# Designing a minibinder against a bacterial HAD family phosphatase

A phenylalanine at the end of a helix, flanked by acidic residues, marks this site on the target, a bacterial HAD family phosphatase. The binder is a helical miniprotein of 90 residues. All structures and binding outcomes described here are computational predictions, and none comes from an experiment.

Target sequence: MYKAVLFDFDGIILQSAGTHARIWKEILLNEFDLEIDARDIYLDEGRPTTDIALSIFKKYNLEISHEEAHRIAEKKQAAYFNAKTPDFYPEAPGVVEYLKEKGILTAVVTGTRRANIDRVLTPHIKGLFNDFITAERYTNGKPHPEPFLNGAKHLGVDPQESIVVENAPLGVRAAKAAGAHVIAVCTTLSAEDLHEADEILPDFHALQVRFRELFD

Starting binder sequence: SVSEEERQELLRKIERALASNTGDDEESKRANKYAEKLRRAAEAYDANSAQLRMKLFVALQQFLQNADIDSPEFKELRSEAERLLRKLRQ

Co-folded model of the target and the binder:
């Protein structure tokens, strides 16, 4: 039935959600004495970085110009690029290797820039995926369906023949809008936050079991 | 922009408000917390720095949202904060 799996990167392949949240918290505290909850960042994962800044200020009922949101976003992107590289989820390479062995096409579909991907990719990990749809490769980011539509197109499959693996509400919405089957994994947020997904799994072990059910 | 005279007047009003609000209840503590944040932004203010103008702009908003104590000192400070916020929007 399914021919492809499209993976989010941050919070699915890479244990990066905490790093993103920490950097946002540091910048907003240092610049504005603004204390935010890490949950505010987790809920916005997948948005373009300037839009995350705008969303945070809106959540706290604070005015900000687009120019200042852009400046803050640029500062955040530079800080993330220079931060210690997060680790992969230990199960993630094995899941992708399994899919490759079963002849299932795979891609990363992410709101992050290619440079961030290239920092963490080894030749082995790069070789596990058929393609990488990064922020530079689309105009309209999550929750717009374009990133996942691009992923399916570049793999040569119909979106309805694709499974999307996501950990964030905006990514779930994007994938549903693309017409893909959405499996959410609670690596960062709870099942309640991910309720729009077609399936919600607690962790990578459950994902491995589910893929064996689908592809064995 | 906020003038040096306006900055100093804001600082004086903050000092009066903090001195007048000695309660230990959560509302009084929160009001003082945001008055202190406003003080830091006013102390750092530089009309020639976009970042420091934005810092004061955000601090004024946070104060107005979180520091609504029914006292003459806080009412006077809130009125000045509202005036300066409108000024900084342009």
């Amino acid at each position: 039935m399914y021919k492809a799996v499209l993976f989010d990167f941050d919070g699915i392949i890479l244990q990066s959600a905490g790093t993103h949240a920490r950097i946002w918290k540091e910048i907003l505290l240092n610049e504005f004495d603004l204390e935010i909850d890490a949950r505010d960042i987790y809920l916005d994962e997948g948005r373009p970085t300037t839009d995350i800044a705008l969303s945070i200020f809106k959540k706290y009922n604070l005015e900000i110009s687009h120019e200042e949101a852009h400046r803050i976003a640029e500062k955040k992107q530079a800080a993330y690029f220079n931060a210690k590289t997060p680790d992969f989820y230990p199960e993630a390479p094995g899941v992708v290797e399994y899919l490759k062995e079963k002849g299932i096409l795979t891609a990363v579909v992410t709101g992050t820039r290619r440079a961030n991907i290239d920092r963490v990719l080894t030749p082995h990990i790069k070789g596990l995926f058929n393609d990488f749809i990064t922020a530079e490769r689309y105009t309209n980011g999550k929750p717009h369906p374009e990133p996942f539509l691009n992923g399916a197109k570049h793999l040569g499959v119909d979106p309805q023949e694709s499974i999307v693996v996501e950990n964030a509400p905006l990514g779930v919405r994007a994938a549903k809008a693309a017409g893909a089957h959405v499996i959410a994994v609670c690596t960062t947020l709870s099942a309640e936050d991910l309720h729009e997904a077609d399936e919600i799994l607690p962790d990578f072990h459950a994902l491995q079991v589910r893929f064996r059910e689908l592809f064995d | 922009s906020v003038s040096e005279e306006e900055r100093q007047e804001l600082l004086r009003k903050i000092e009066r408000a903090l001195a007048s609000n000695t309660g230990d209840d959560e509302e009084s503590k929160r009001a003082n917390k945001y008055a202190e944040k406003l003080r830091r932004a006013a102390e750092a203010y530089d009309a020639n720095s976009a970042q420091l103008r934005m810092k004061l702009f955000v601090a004024l908003q946070q104060f107005l949202q979180n520091a609504d104590i029914d006292s003459p000192e806080f009412k006077e400070l809130r009125s000045e904060a509202e005036r300066l916020l409108r000024k900084l929007r342009q």

That phenylalanine is the target's Phe32. It follows Glu31 and leads into an acidic loop carrying Asp33 and Glu35. A second target loop, from Asn61 to Ser65, forms another side of the site. Binder helix 3 lies across Phe32 and this second loop, helix 2 faces the acidic loop, and helix 4 reaches the target's Glu63.

Each design makes one replacement in the parent, meaning the best design up to that point.

## Around the target's Glu63

Q61L, in binder helix 3, is predicted to be severely damaging. The parent's Gln61 rests against the target's Leu62 and Glu63 and forms a hydrogen bond with the Glu63 backbone. Leucine is similar in size but has no polar group for that bond, which may be why the model finds no reliable placement for this binder.

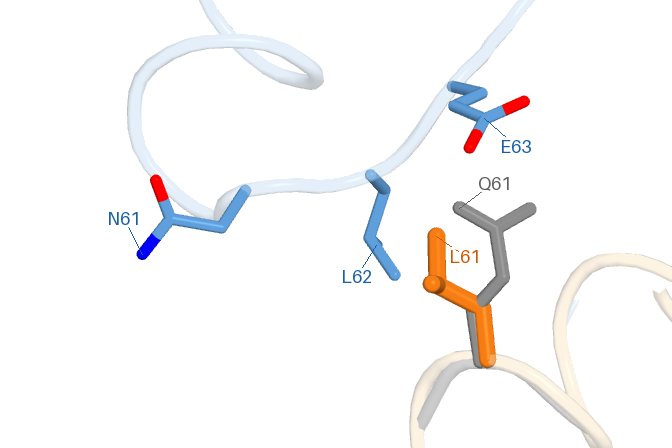
Q61L is overlaid on the parent's pose, with the old side chain in gray, the new one in orange, and target residues Asn61, Leu62 and Glu63 in blue. Throughout, dashed lines are the polar contacts of just the one model drawn; a bond that most other predictions lack is treated as absent in the text.

R89P, at the end of helix 4, is strongly disfavored by the calculation. The binder's Arg89 forms a salt bridge with the target's Glu63, whereas proline makes no lasting contact. The hydrogen bonds from binder Lys55 and Gln62 to the backbone of target Glu31 and Phe32 also disappear. Losing the charge pair is a likely cause, and proline may disturb the end of the helix as well.

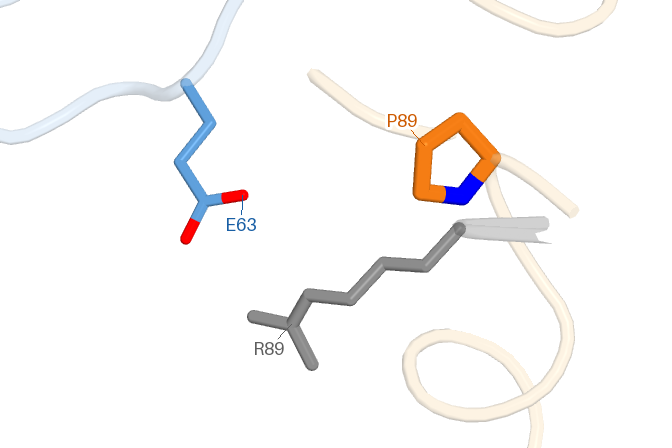
R89P is shown with the target's Glu63.

With F57L in helix 3, the design is predicted to bind much worse. The binder's Phe57 lays its ring against the target's Glu63, which the smaller leucine only grazes. Binder Lys55 and Gln62 again lose their bonds to the target backbone, and binder Val58 parts from the target's own Phe57. The ring therefore seems to help seat the whole helix.

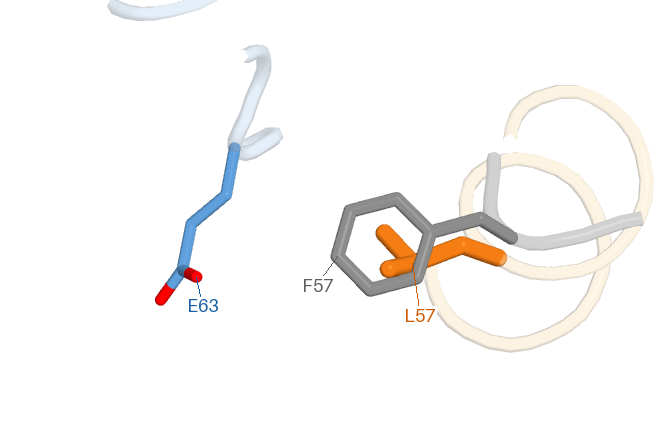
F57L appears beside Glu63 of the target.

F57W, at the same binder position, makes the design far less likely to bind, by the model. Tryptophan keeps an aromatic face to offer the target's Glu63, yet no dependable complex emerges, so its contacts cannot be read. Taken with the leucine result, this suggests a space suited to phenylalanine's particular size and shape.

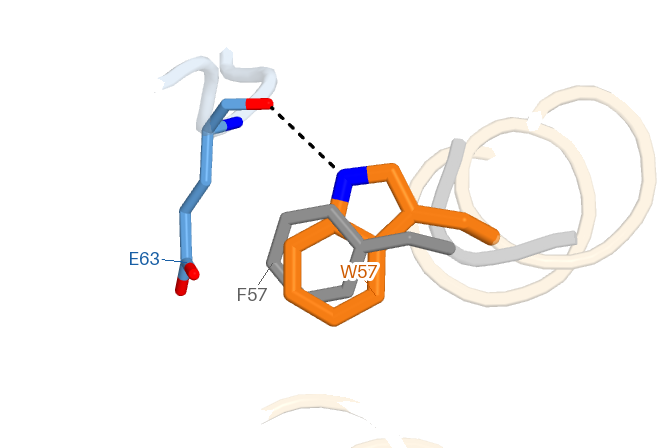
A close view shows F57W and target residue Glu63.

## The charged rim of the interface

K55F, in helix 3, is disfavored by the calculation. The parent's Lys55 donates a hydrogen bond to the backbone of target Glu31, while the new phenylalanine leans on target Phe32. Binder Gln51 gains a contact with Glu31, but binder Gln62 loses its bond to the Phe32 backbone. The added nonpolar contact apparently does not repay the lost hydrogen bonding.

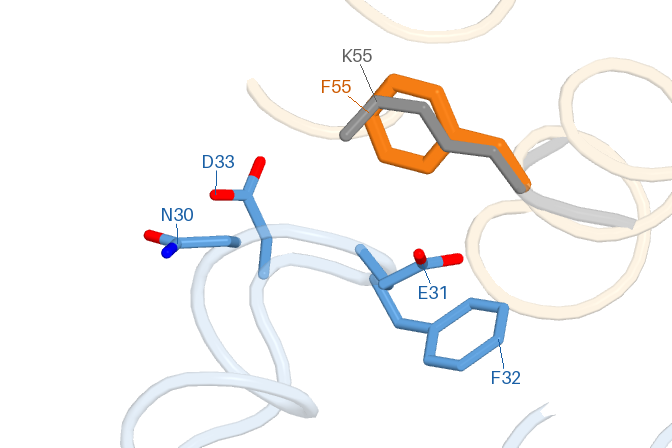
K55F is drawn with the target's Asn30, Glu31, Phe32 and Asp33.

R40N, in helix 2, is predicted to be tolerated, with about the same outcome as the parent. The binder's Arg40 pairs with the target's Asp33, and the shorter, neutral asparagine hardly reaches it. This salt bridge seems to contribute little, as is common for charge pairs exposed to water. The replacement is not carried forward.

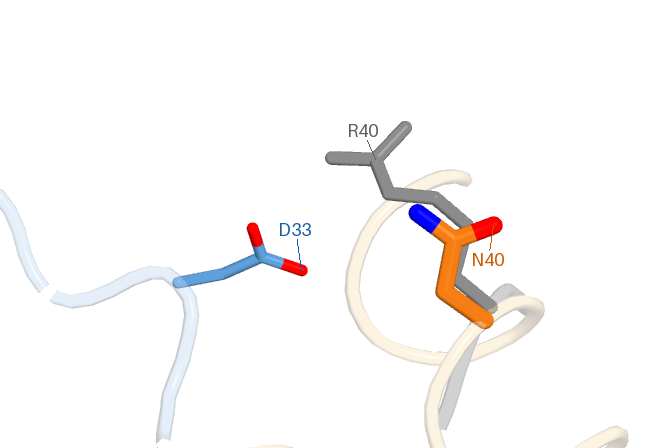
R40N is seen with the target's Asp33.

K37E, also in helix 2, is predicted to be very damaging. The parent's Lys37 lies along the target's Asp33 and forms a hydrogen bond with its backbone. With glutamate there, the model cannot settle on a bound arrangement. Repulsion is the likely reason, since the replacement brings a negative charge toward the target's Asp33 and Glu35.

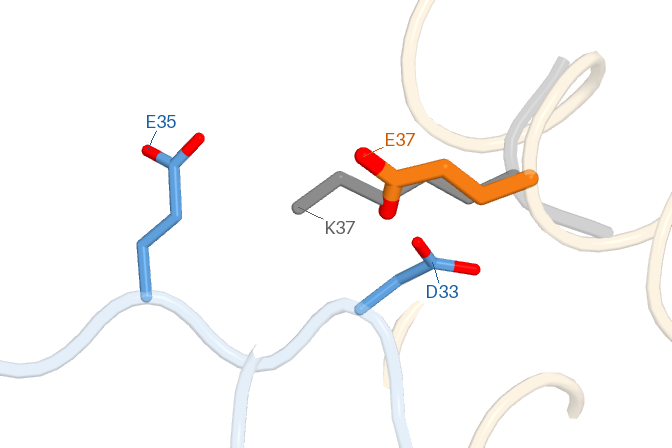
K37E is shown with target residues Asp33 and Glu35.

The design carrying R89L in helix 4 is predicted to bind far worse. Leucine cannot form the parent's salt bridge to target Glu63, and the binder's position on the target becomes uncertain. Leucine suits helices well, so helix disruption by proline is unlikely to be the whole explanation for R89P. What both replacements remove is the positive charge facing Glu63.

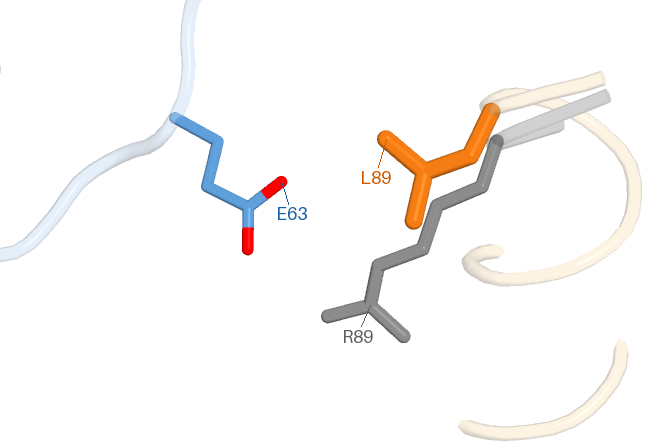
R89L appears with Glu63 of the target.

K55Y, in helix 3, leaves the design about as likely to bind as the parent, by the model. Tyrosine gives up lysine's bond to the target's Glu31 backbone, but it sits against target Phe32 and forms a hydrogen bond with target Asp33. Elsewhere, binder Gln51 loses touch with target Arg71. Tyrosine differs from phenylalanine only by a hydroxyl, so that polar group plausibly explains why it fares better than K55F. The starting design remains the parent.

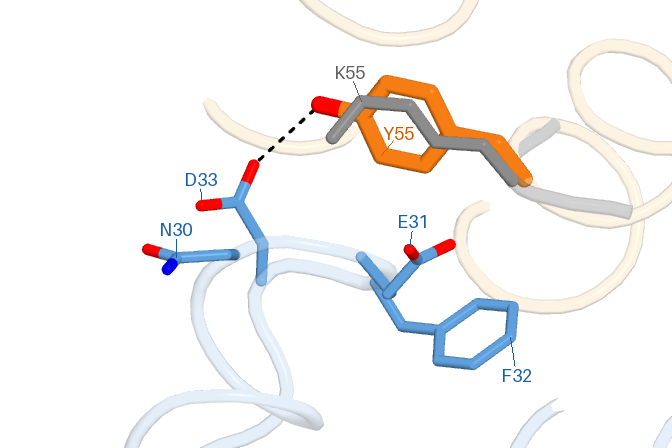
K55Y is viewed with the target segment from Asn30 to Asp33.

## Helix 3 between the target's Ile64 and Asp33

M54W is predicted to be advantageous. The parent's Met54 touches the target's Phe32, Ile64 and Glu68. Tryptophan leaves Phe32, keeps Ile64 and Glu68, and extends to Ser65, while binder Gln62 gains a contact with target Leu34. The broad, rigid indole probably covers this junction of loop and helix better than a slender, flexible methionine does. This design becomes the parent.

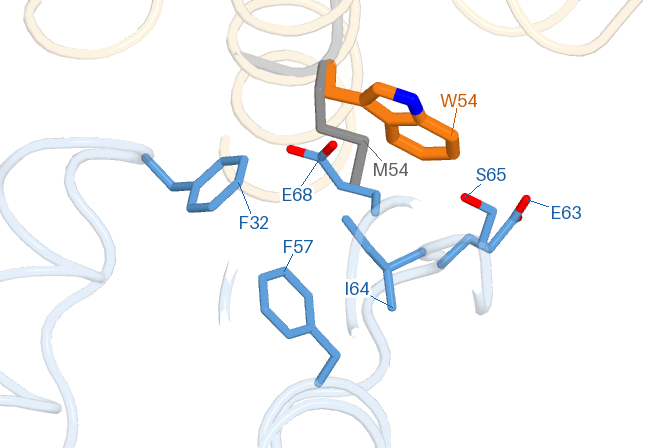
M54W is shown among target residues Phe32, Phe57, Glu63, Ile64, Ser65 and Glu68.

Added to M54W, K55R is favored by the calculation. Lysine's hydrogen bond to the target's Glu31 backbone gives way to a salt bridge between arginine and target Asp33, and the contact between binder Gln62 and target Leu34 lapses. Arginine's longer reach and forked, positive tip appear well matched to the aspartate. The parent now carries M54W and K55R.

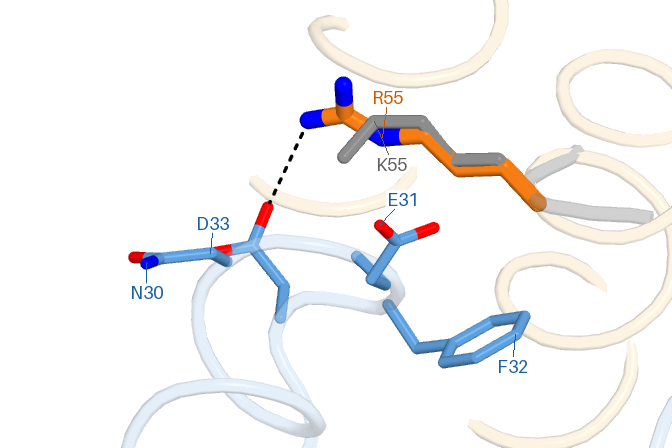
K55R is pictured with Asn30, Glu31, Phe32 and Asp33 of the target.

R55L yields a design predicted to bind much worse than this parent. Leucine trades the salt bridge to target Asp33 for nonpolar contact with target Phe32. Binder Gln51 also separates from target Arg71, and binder Val58 from target Phe57. As with K55F, touching Phe32 seems a poor substitute for a polar link to the residues on either side of it.

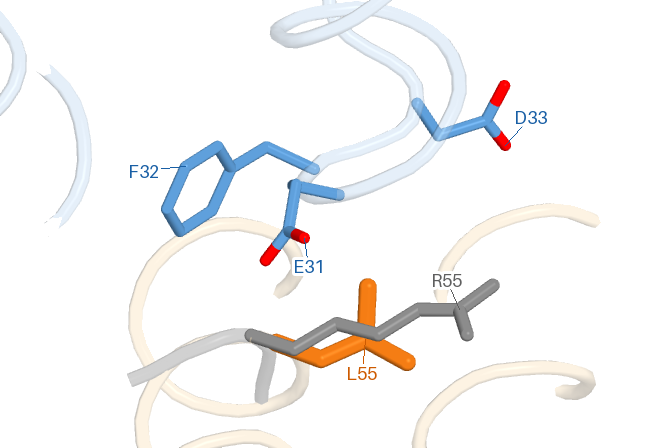
R55L is drawn beside the target's Glu31, Phe32 and Asp33.

## Helix 2 and the acidic loop

K37I makes the design more likely to bind, by the model. In the current parent, Lys37 rests on target Asp33, bonds to its backbone and also forms a salt bridge with target Glu35. Isoleucine keeps only the close contact with Asp33, so the contacts alone do not explain the gain. A less flexible side chain may cost less to hold in place. Since a neutral residue serves here, the trouble with K37E was probably the added negative charge more than the missing lysine. K37I joins M54W and K55R in the parent.

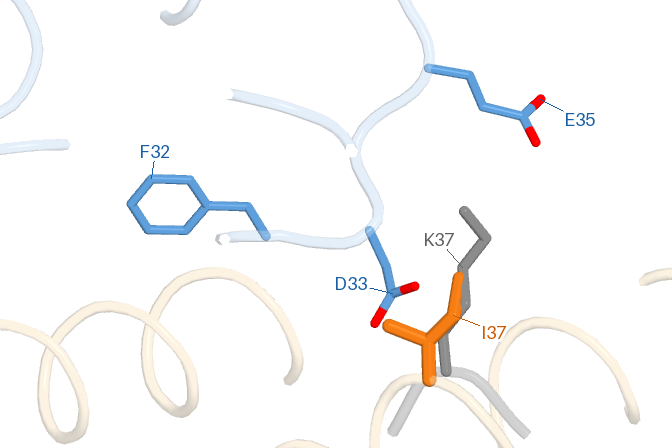
K37I is shown with target residues Phe32, Asp33 and Glu35.

K33R, one helical turn away, is predicted to be tolerated, with no clear gain or loss. The parent's Lys33 forms a salt bridge with the target's Glu35, whereas arginine holds no consistent contact despite having the same charge. Like R40N, this suggests that an individual salt bridge from helix 2 is dispensable. The parent keeps Lys33.

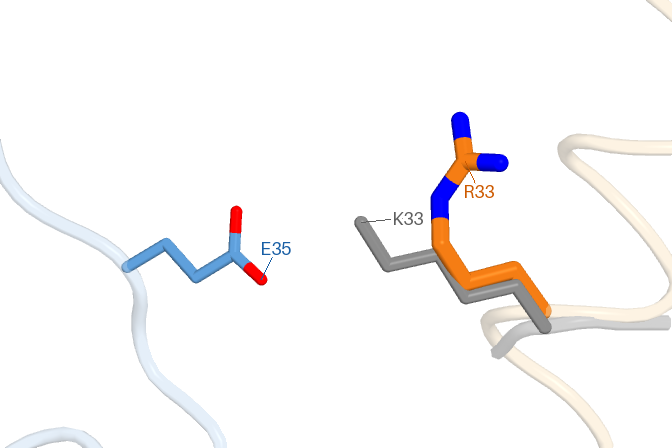
K33R appears with the target's Glu35.

## The middle of helix 3

V58F is heavily disfavored by the calculation. The binder's Val58 nestles against the target's Phe32 and Phe57. Phenylalanine keeps both partners and adds target Ile64, and binder Arg55 comes to lie against Phe32. However, binder Gln62 loses its hydrogen bond to the Phe32 backbone, and binder Gln51 leaves target Arg71. The larger ring probably shifts the helix, gaining contact locally at its neighbors' expense.

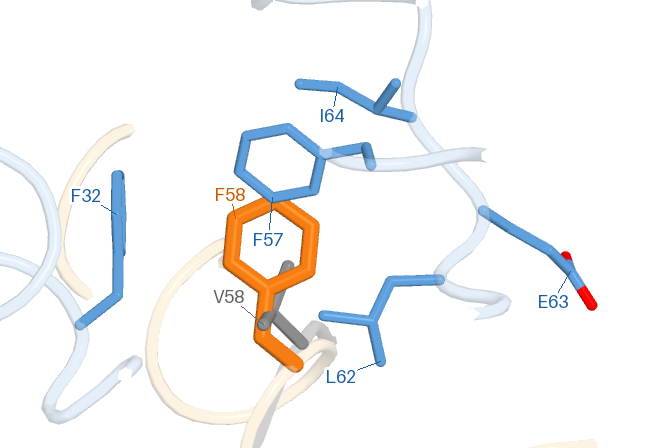
V58F is seen among the target's Phe32, Phe57, Leu62, Glu63 and Ile64.

With Q61W, the design is predicted to bind far worse. The parent's Gln61 fits against target Leu62 and Glu63 and bonds to the loop's backbone, but the tryptophan design has no trustworthy bound structure. Although indole can donate a hydrogen bond, its bulk and geometry presumably keep it from standing in for the slim glutamine amide.

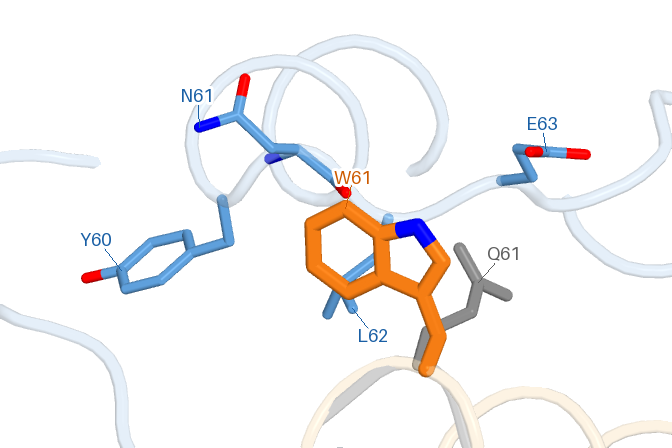
Q61W is superimposed on the parent's pose, with target residues Tyr60, Asn61, Leu62 and Glu63.

V58Y is predicted to be highly damaging. Valine's fit against the target's Phe32 and Phe57 gives way to a complex too uncertain to interpret. Tyrosine has the bulk of phenylalanine plus a hydroxyl that is costly to bury, so crowding is a reasonable explanation for both replacements at this position.

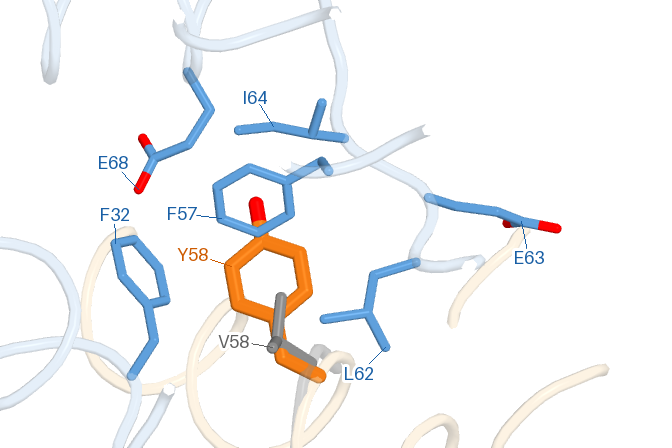
V58Y is drawn with the target's Phe32, Phe57, Leu62, Glu63, Ile64 and Glu68.

Q61L, now made in the parent carrying K37I, M54W and K55R, again leaves the design much less likely to bind, by the model. Leucine removes the amide that bonds to the backbone of target Glu63, and no convincing placement is found. The gains elsewhere do not appear to relieve the need for glutamine, and the parent is unchanged.

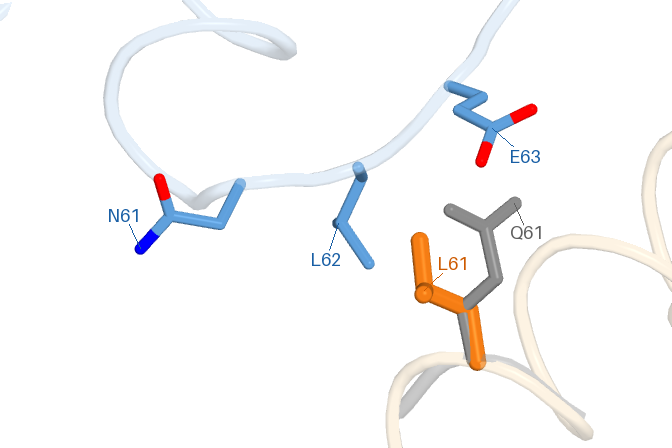
Q61L is laid over the parent's pose beside the target's Asn61, Leu62 and Glu63.

## The interface as a whole

The best design combines K37I, M54W and K55R. It is predicted to bind far better than the starting design, and its interface is modelled with confidence.

Final binder sequence: SVSEEERQELLRKIERALASNTGDDEESKRANKYAEILRRAAEAYDANSAQLRWRLFVALQQFLQNADIDSPEFKELRSEAERLLRKLRQ

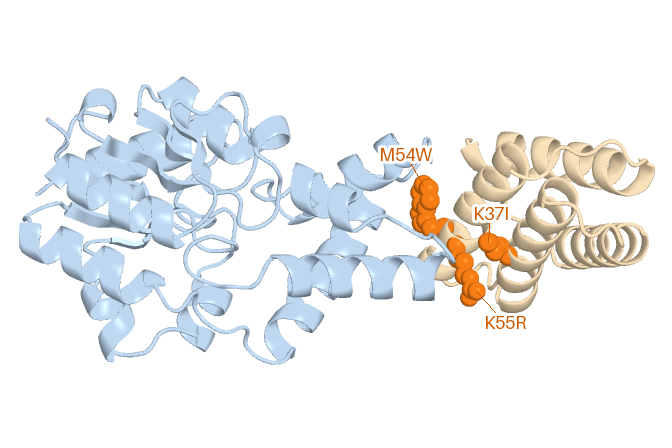
The final complex has the target in pale blue, the binder in pale orange, and the side chains that differ from the start as orange spheres.

The predictions favor a binder that holds the target's Glu63 in several ways at once: Gln61 bonds to its backbone, Phe57 lies against it, and Arg89 pairs with its charge. Every replacement tried at these binder positions is strongly disfavored. Binder Gln62 and Gln65 add hydrogen bonds to the backbone of target Phe32 and Asn61, though neither position is tested directly.

Along helix 3, the preferred size depends on the position. The calculation favors a broad tryptophan at binder position 54, over the target's Ile64, Ser65 and Glu68, but a compact valine at 58, against the target's paired phenylalanines. Position 55 does best with a side chain that can make a polar bond, above all an arginine reaching target Asp33. On helix 2, isoleucine is preferred at 37, while the salt bridge from either 33 or 40 can be lost with little predicted effect.

By these predictions, the things to avoid are a negative charge at binder position 37, a purely nonpolar side chain at 55, aromatic bulk at 58, and changes that disturb the contacts around the target's Glu63.